Student: The target is 2,5-diamino-6-ribosylamino-4(3H)-pyrimidinone 5'-phosphate reductase from Hypocreales.

Target sequence: MHLRYNVAQSLDGFIAPRDESTSWIVPDESIDFDALHESFDYYIMGRRTWDVMCTLEPNPCLKKTPGSVIVISRTLKQQDHPNITILKDGYIDVIQQLKKRHGKGIWLMGGGWLAAECLEAKLLDAVDVAVIPVLLRDGFKMVEGGLSGSCYKLELQSSERLYSSGILMAKYQVVYE

Starting minibinder sequence: SLYGIFSAKARELHVEARELADKQGDTSPSEAFSLGLEFFDEAAEANPEATAEELFITMARRLIEYFDQ

Predicted complex (target, then binder):
């Protein structure tokens, strides 16, 4: 199954402001979030993204198959989070194993450092972005920079403008050399 | 309840399996997850007519047995 980085970003490339609020994400009723969630078998995220999910009421991650939500953290304790899988290390190998399995897909939900690690390991297959018509000017980058300053090429697979919100939806395939 | 597709039993077994693996200390959480995938695949091969929940329960019970030594 494929590893897809599916996120909302500002026009200037941030996935969250520093306060990690989500109010900047303009709603659009044409987006079928239930269908989006049903298109994946696994959901992988860093600690900051998990903290944001925990602010939602209800938290959609708590409705998933037990252990299909995987949170990368060295500080969270499994006993405090019974419905998810907490991995402190070895998660690159876990992602490699999941990618070899048949299934709908793996949603990389964020953040920018985990996305960078997946790119460096050549594990990220796709970048699916909702470009919100907002300039955040500061915040957490969609992909955090590595020391090498390397870049990754993308091939556009599809794009769509959402009329009511002005959101640009774009799906890219990652190209590794 | 908040526990969507799978029964309360399946969720309880998941929690127990993860806690026992952590308590063991010799197996990392990632290694325990990978072992679970192997047990799931073995259960699916052994019982092609099983539901996803039945396979999950079988996997979780095998993990519990494996780590409860």
């Amino acid at each position: 199954m494929h590893l897809r980085y599916n996120v909302a970003q500002s026009l200037d490339g941030f996935i969250a402001p520093r306060d990690e609020s989500t109010s900047w994400i303009v709603p659009d009723e044409s987006i079928d979030f239930d269908a989006l969630h049903e298109s994946f078998d696994y959901y992988i995220m860093g600690r900051r993204t998990w903290d944001v999910m925990c602010t939602l009421e209800p938290n959609p991650c708590l409705k998933k198959t037990p252990g299909s939500v995987i949170v990368i953290s060295r500080t969270l304790k499994q006993q405090d989070h019974p419905n998810i899988t907490i991995l402190k290390d070895g998660y690159i190998d876990v992602i490699q194993q999941l990618k070899k399995r048949h299934g709908k897909g793996i949603w990389l939900m964020g953040g920018g450092w985990l996305a960078a690690e997946c790119l460096e390991a050549k594990l990220l297959d796709a970048v699916d972005v909702a470009v919100i018509p907002v300039l955040l000017r500061d915040g957490f980058k969609m992909v955090e920079g590595g020391l090498s300053g390397s870049c990754y090429k993308l091939e556009l697979q599809s794009s769509e403008r959402l009329y009511s919100s002005g959101i640009l939806m774009a799906k890219y395939q990652v190209v590794y050399e | 309840s908040l526990y969507g597709i799978f029964s309360a039993k399946a969720r309880e077994l998941h929690v127990e399996a993860r806690e026992l693996a952590d308590k063991q200390g010799d197996t990392s959480p990632s290694e325990a997850f990978s072992l679970g995938l192997e047990f799931f695949d073995e259960a699916a091969e052994a019982n092609p007519e099983a539901t996803a929940e039945e396979l999950f329960i079988t996997m979780a019970r095998r993990l519990i047995e494996y780590f409860d030594q």

Tutor: All structures and binding effects here are computed rather than measured, so they may be mistaken.

Student: The first round mutates the binder with D41Y. Relative to the starting design, our reference, would that be expected to raise or lower binding?

Tutor: Lower it sharply, most likely. Binder D41, on helix 2, forms a salt bridge with target R101. Tyrosine is bulky and uncharged, and the variant cannot be placed on the target with confidence. Losing the charge pair is a plausible cause. The reference stays.

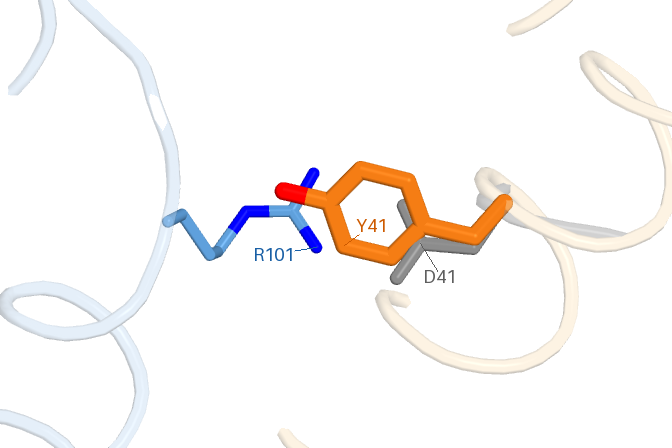
D41Y laid onto the earlier design's complex, with the old side chain in gray, the new one in orange and target R101 in blue. The close-ups each come from a single predicted structure, whose polar contacts are dashed; the text goes by what most predictions agree on, which may be fewer bonds.

Student: Does L2V improve complementarity at the interface?

Tutor: No, predicted binding is about the same. In this loop at the binder's N-terminus, leucine and valine both only graze target K63, so there seems to be little to gain or lose. We keep leucine.

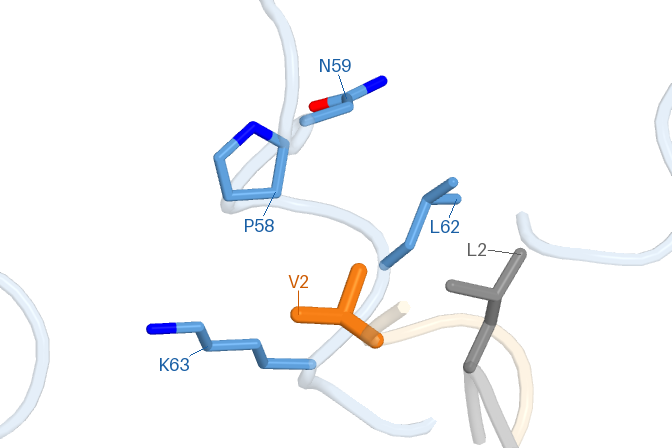
L2V, shown with target P58, N59, L62 and K63.

Student: Would you classify S34L as affinity-enhancing, affinity-reducing or neutral?

Tutor: Strongly affinity-enhancing, by prediction. Binder S34, on helix 2, hydrogen-bonds to target Q97. Leucine gives up that bond and rests against target V94 and Q97, while binder P29 gains contact with target L87. Covering nonpolar surface is probably worth more here than a hydrogen bond that water could also supply. The S34L variant becomes the reference.

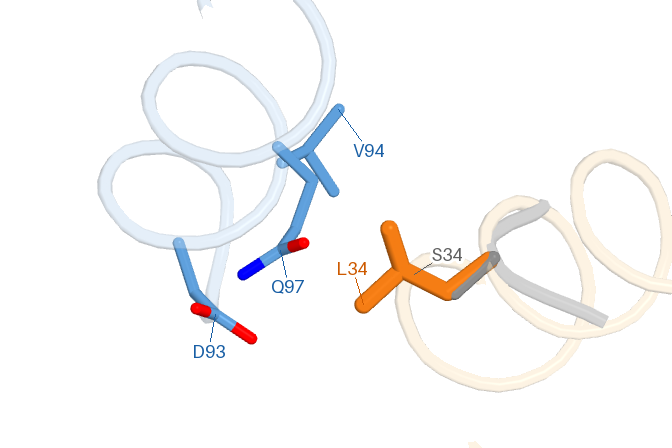
S34L, shown with target D93, V94 and Q97.

Student: Against that reference, would T27E be expected to raise or lower binding?

Tutor: Raise it a great deal, most likely. Binder T27, at the start of helix 2, has no lasting contact with the target, whereas glutamate lies against target D89. Both are acidic, so the benefit may come from their surroundings. Binder D22 gains a salt bridge to target K88, and binder D26 gains one to target R74, along with a backbone-to-backbone hydrogen bond to target D89. Binder P29 loses contact with target K88. T27E is carried forward.

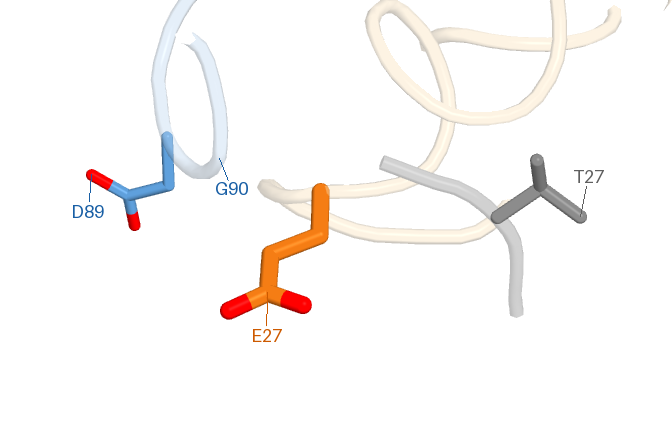
T27E with target D89 and G90, the old binder laid onto the new complex.

Student: Do D26Q, P29A and L37V together improve the fit to the target?

Tutor: No, modelled binding becomes much worse. In the binder's loop, Q26 keeps none of aspartate's hold on target R74 and D89. On binder helix 2, P29 sits against target L87, but alanine only brushes target I86 and L87. Binder V37 still meets target R101, as leucine does.

The bridge from binder D22 to target K88 also disappears, as does the contact of binder E27 with target D89, though binder H14 and F33 both pick up target T85. Disrupting the polar network around the loop could explain the drop, but the round isolates no single mutation. None is kept.

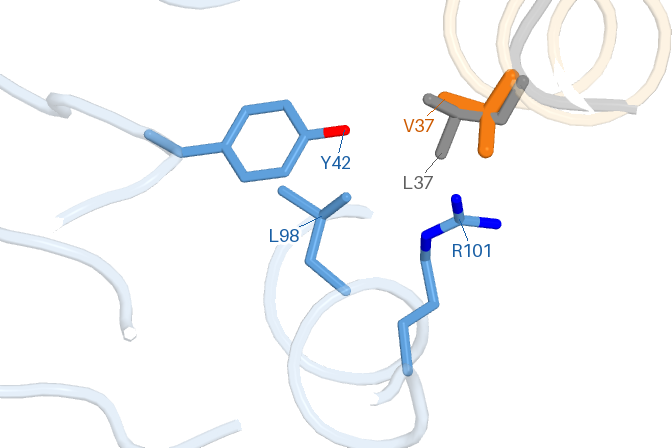
L37V, shown with target Y42, L98 and R101.

Student: How would you classify the affinity effect of combining R11P, E27K and S30T?

Tutor: Strongly affinity-reducing, according to the prediction. Binder R11 skims target P82 and N83, and proline loses even that. Binder K27 loses glutamate's contact with target D89, despite its opposite charge. Binder T30 keeps serine's hydrogen bond to the backbone of target D89 but no longer lies against target G90.

The whole binder shifts. Its H14 leaves target P66 and I84, and its V15 leaves target Q78, while its R18, F33 and L37 gain target P82, T85 and L98, respectively. Proline may distort helix 1, since it lacks a backbone hydrogen-bond donor, but the three effects cannot be separated. The reference is unchanged.

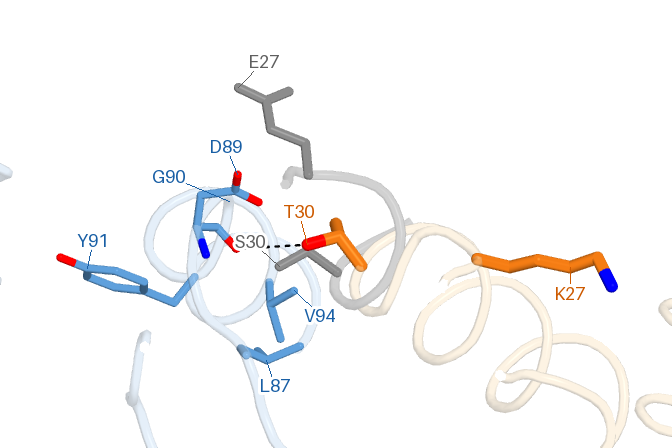
S30T and E27K, shown with target L87, D89, G90, Y91 and V94.

Student: Should we expect F56L to strengthen or weaken binding?

Tutor: Weaken it, most likely. Binder F56 reaches from helix 3 to lie against target P66, which leucine hardly reaches. Binder H14 also loses that proline, although binder E19 gains contact with target Q79. Aromatic rings often pair well with proline rings, and the smaller leucine probably covers this one less well. Phenylalanine stays.

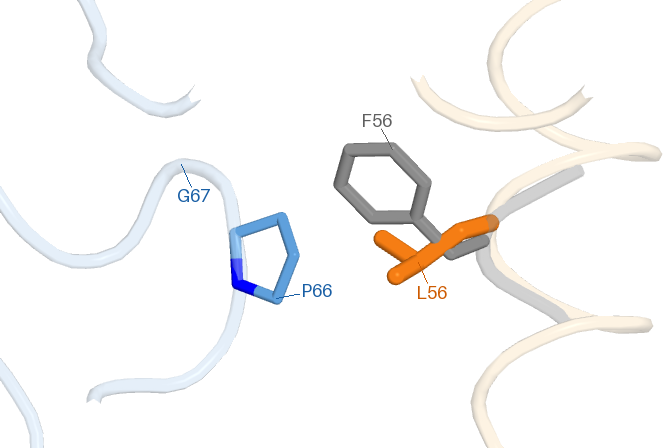
F56L, shown with target P66 and G67.

Student: Does V15H make the two surfaces more complementary?

Tutor: No, predicted binding worsens greatly. Binder V15, on helix 1, nestles among target Q78, Q79 and P82. Histidine keeps the latter two but loses target Q78, and binder H14 loses its hydrogen bond to the backbone of target I84. New backbone hydrogen bonds from binder Y3 and G4 to target T65, and contact between binder E19 and target Q79, apparently do not compensate. The larger, more polar ring may keep helix 1 from seating closely. We retain valine.

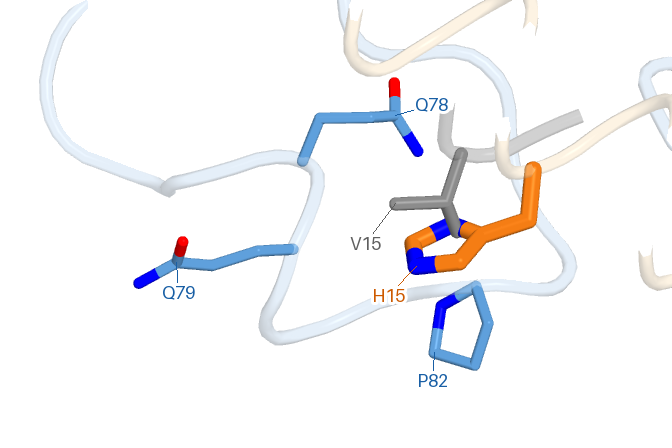
V15H, shown with target Q78, Q79 and P82.

Student: Is the variant with R18Y, A44R and A52E affinity-enhancing, affinity-reducing or neutral?

Tutor: It is predicted to be affinity-enhancing. On helix 1, binder R18 touches target Q78 and hydrogen-bonds to the backbone of target I86. Tyrosine loses that bond but lies against both target Q78 and T85. Neither alanine has a persistent target contact. Binder R44, on helix 2, now brings a like charge near target R101, while binder E52, on helix 3, remains out of contact.

Elsewhere, binder R11 settles against target P82, binder H14 hydrogen-bonds to target T85, and binder L37 meets target L98. The tyrosine's broader packing is one possible explanation, but no mutation can be credited alone. All three enter the reference.

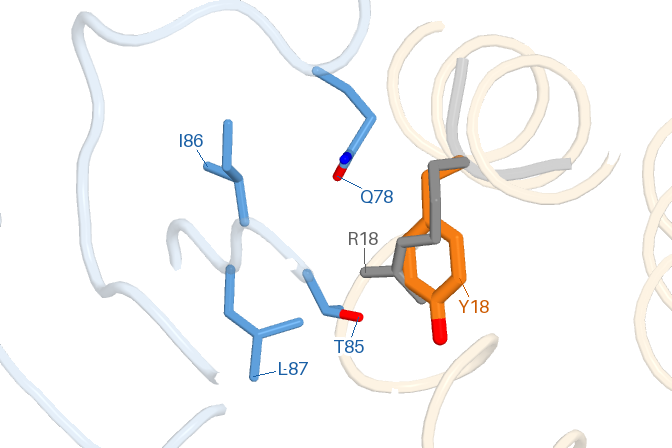
R18Y, shown with target Q78, T85, I86 and L87.

Student: Would F6N, H14L and F33D together be expected to raise or lower binding?

Tutor: Lower it severely, most likely. In the reference, binder F6 reaches from the N-terminal loop to target T65 and P66. Binder H14 touches that same proline and hydrogen-bonds to target T85 and the backbone of target I84. Binder F33, on helix 2, sits in a hydrophobic patch of target Y42, I70, V94 and L98.

The variant has no reliable bound arrangement, so its contacts are unknown. Burying aspartate in that patch should be costly, asparagine offers less nonpolar surface, and leucine's side chain cannot hydrogen-bond. Any of these could contribute, and none is kept.

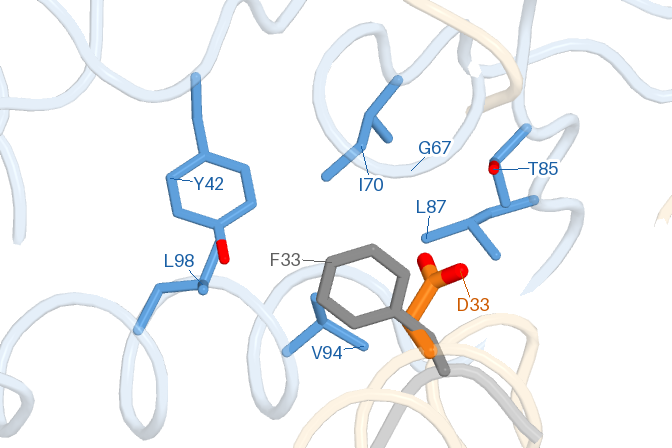
F33D laid onto the earlier design's complex, with target residues including Y42, I70, V94 and L98.

Student: Does L2Q improve the fit at the interface?

Tutor: No, computed binding is essentially unchanged. Binder L2 lightly brushes target L62 in this reference, and glutamine just reaches target K63. Polarity seems to matter little so near the edge. The reference stands.

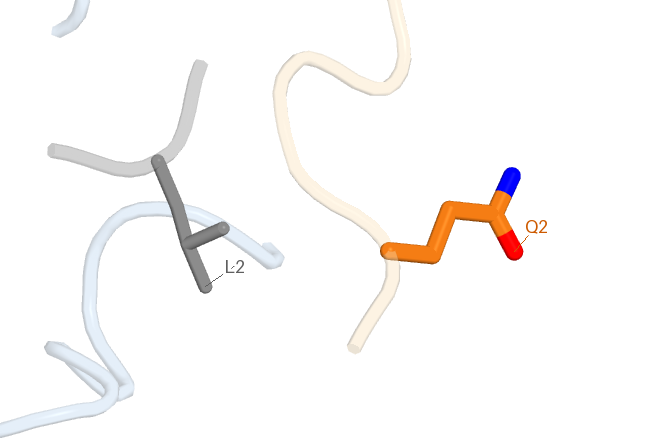
L2Q, with the old binder laid onto the new complex and no target residue close enough to draw.

Student: Which affinity class does D22K fall into?

Tutor: Affinity-reducing, and by a large predicted margin. Binder D22, on helix 1, forms a salt bridge with target K88, whereas lysine finds no stable partner. Binder D26 also loses its bridge to target R74 and its backbone bond to target D89, and binder E19 loses its hydrogen bond to the backbone of target Q79. Binder S28 gains hydrogen bonds to the backbones of target K88 and D89. Reversing the charge probably turns attraction into repulsion and rearranges the neighbouring loop. Aspartate stays.

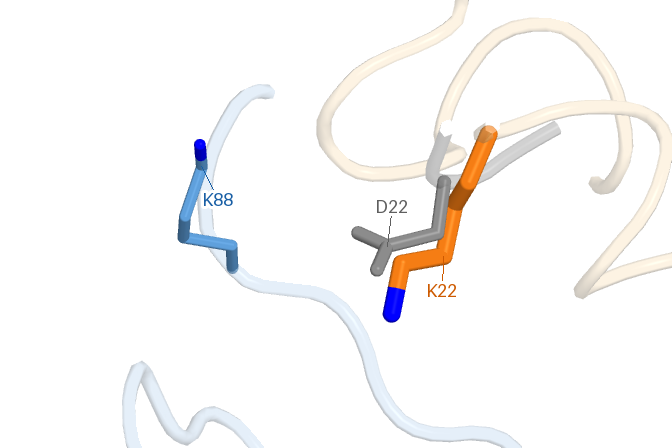
D22K, shown with target K88.

Student: Relative to the reference, is Y3A likely to raise or lower binding?

Tutor: Neither; it is expected to leave binding about the same. Binder Y3, in the N-terminal loop, makes only glancing contact with target L62 and N83. Alanine holds no contact, while binder E19 gains one with target Q78. The ring appears to add little, and the mutation is not carried forward.

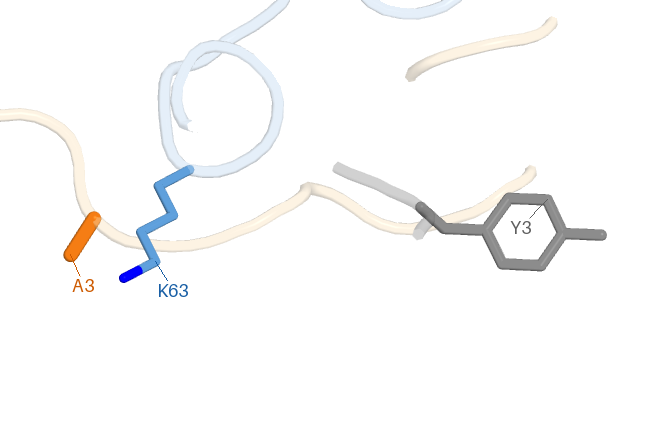
Y3A with target K63, the old binder laid onto the new complex.

Student: Does G4V improve complementarity with the target?

Tutor: No, predicted binding hardly moves. In the same loop, binder G4 grazes target L62 and N83, and valine grazes target K63 and T65 instead. The added side chain seems to bury too little surface to matter. We keep glycine.

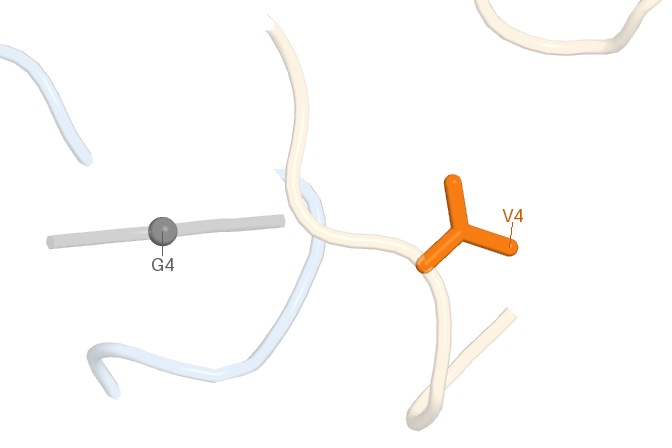
G4V, with the old binder laid onto the new complex and no target residue near enough to show.

Student: Would you call L2F affinity-enhancing, affinity-reducing or neutral?

Tutor: Neutral, as modelled. Leucine's faint contact with target L62 gives way to a similarly faint one between phenylalanine and target K63. Together with valine and glutamine, this suggests that binder position 2 is too loosely engaged to distinguish these side chains. The reference remains.

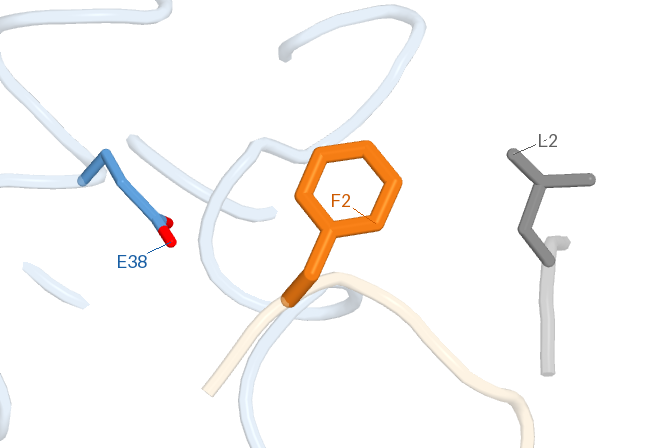
L2F with target E38, the old binder laid onto the new complex.

Student: Which design comes out best overall?

Tutor: The one carrying S34L, T27E, R18Y, A44R and A52E. It is predicted to bind far better than the start, and its interface is modelled with confidence.

Final sequence: SLYGIFSAKARELHVEAYELADKQGDESPSEAFLLGLEFFDEAREANPEATEEELFITMARRLIEYFDQ

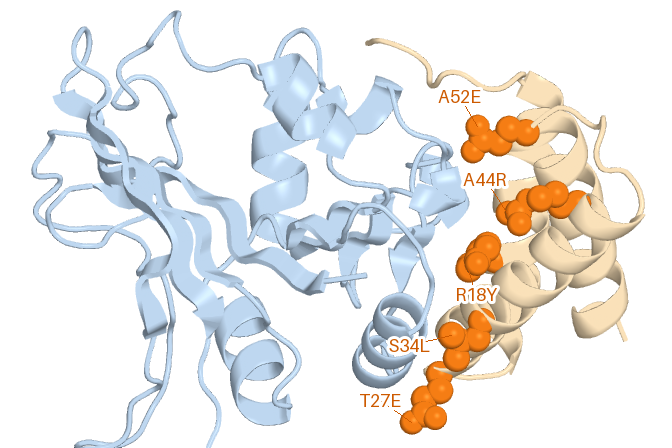
The whole final complex, with the target in pale blue, the binder in pale orange and side chains that differ from the start as orange spheres.

Student: So what does this target want from a binder?

Tutor: The predictions favor a nonpolar face on helix 2, with binder F33, L34 and L37 covering the patch around target V94 and L98. Leucine over serine at 34 has the most direct support. Around target P66, they favor the rings of binder F6, H14 and F56, though only F56 is varied alone.

On binder helix 1, they favor compact valine at 15 and keeping the hydrogen bonds from H14 to target I84 and T85. Tyrosine at 18 is supported only as part of a combination.

They also favor acidic side chains facing the target's basic ones, with binder D22, D26 and D41 paired to target K88, R74 and R101, respectively. Glutamate at binder 27 appears to support the first two pairs, and binder P29 and S30 lie along the adjoining stretch of the target.

They argue against removing or reversing the charges at binder 22 and 41, putting histidine at 15, or shrinking 56 to leucine. Proline within helix 1 and a charge at 33 also look risky, though that evidence comes from combined mutations. At binder positions 2 to 4, the mutations tried make little predicted difference.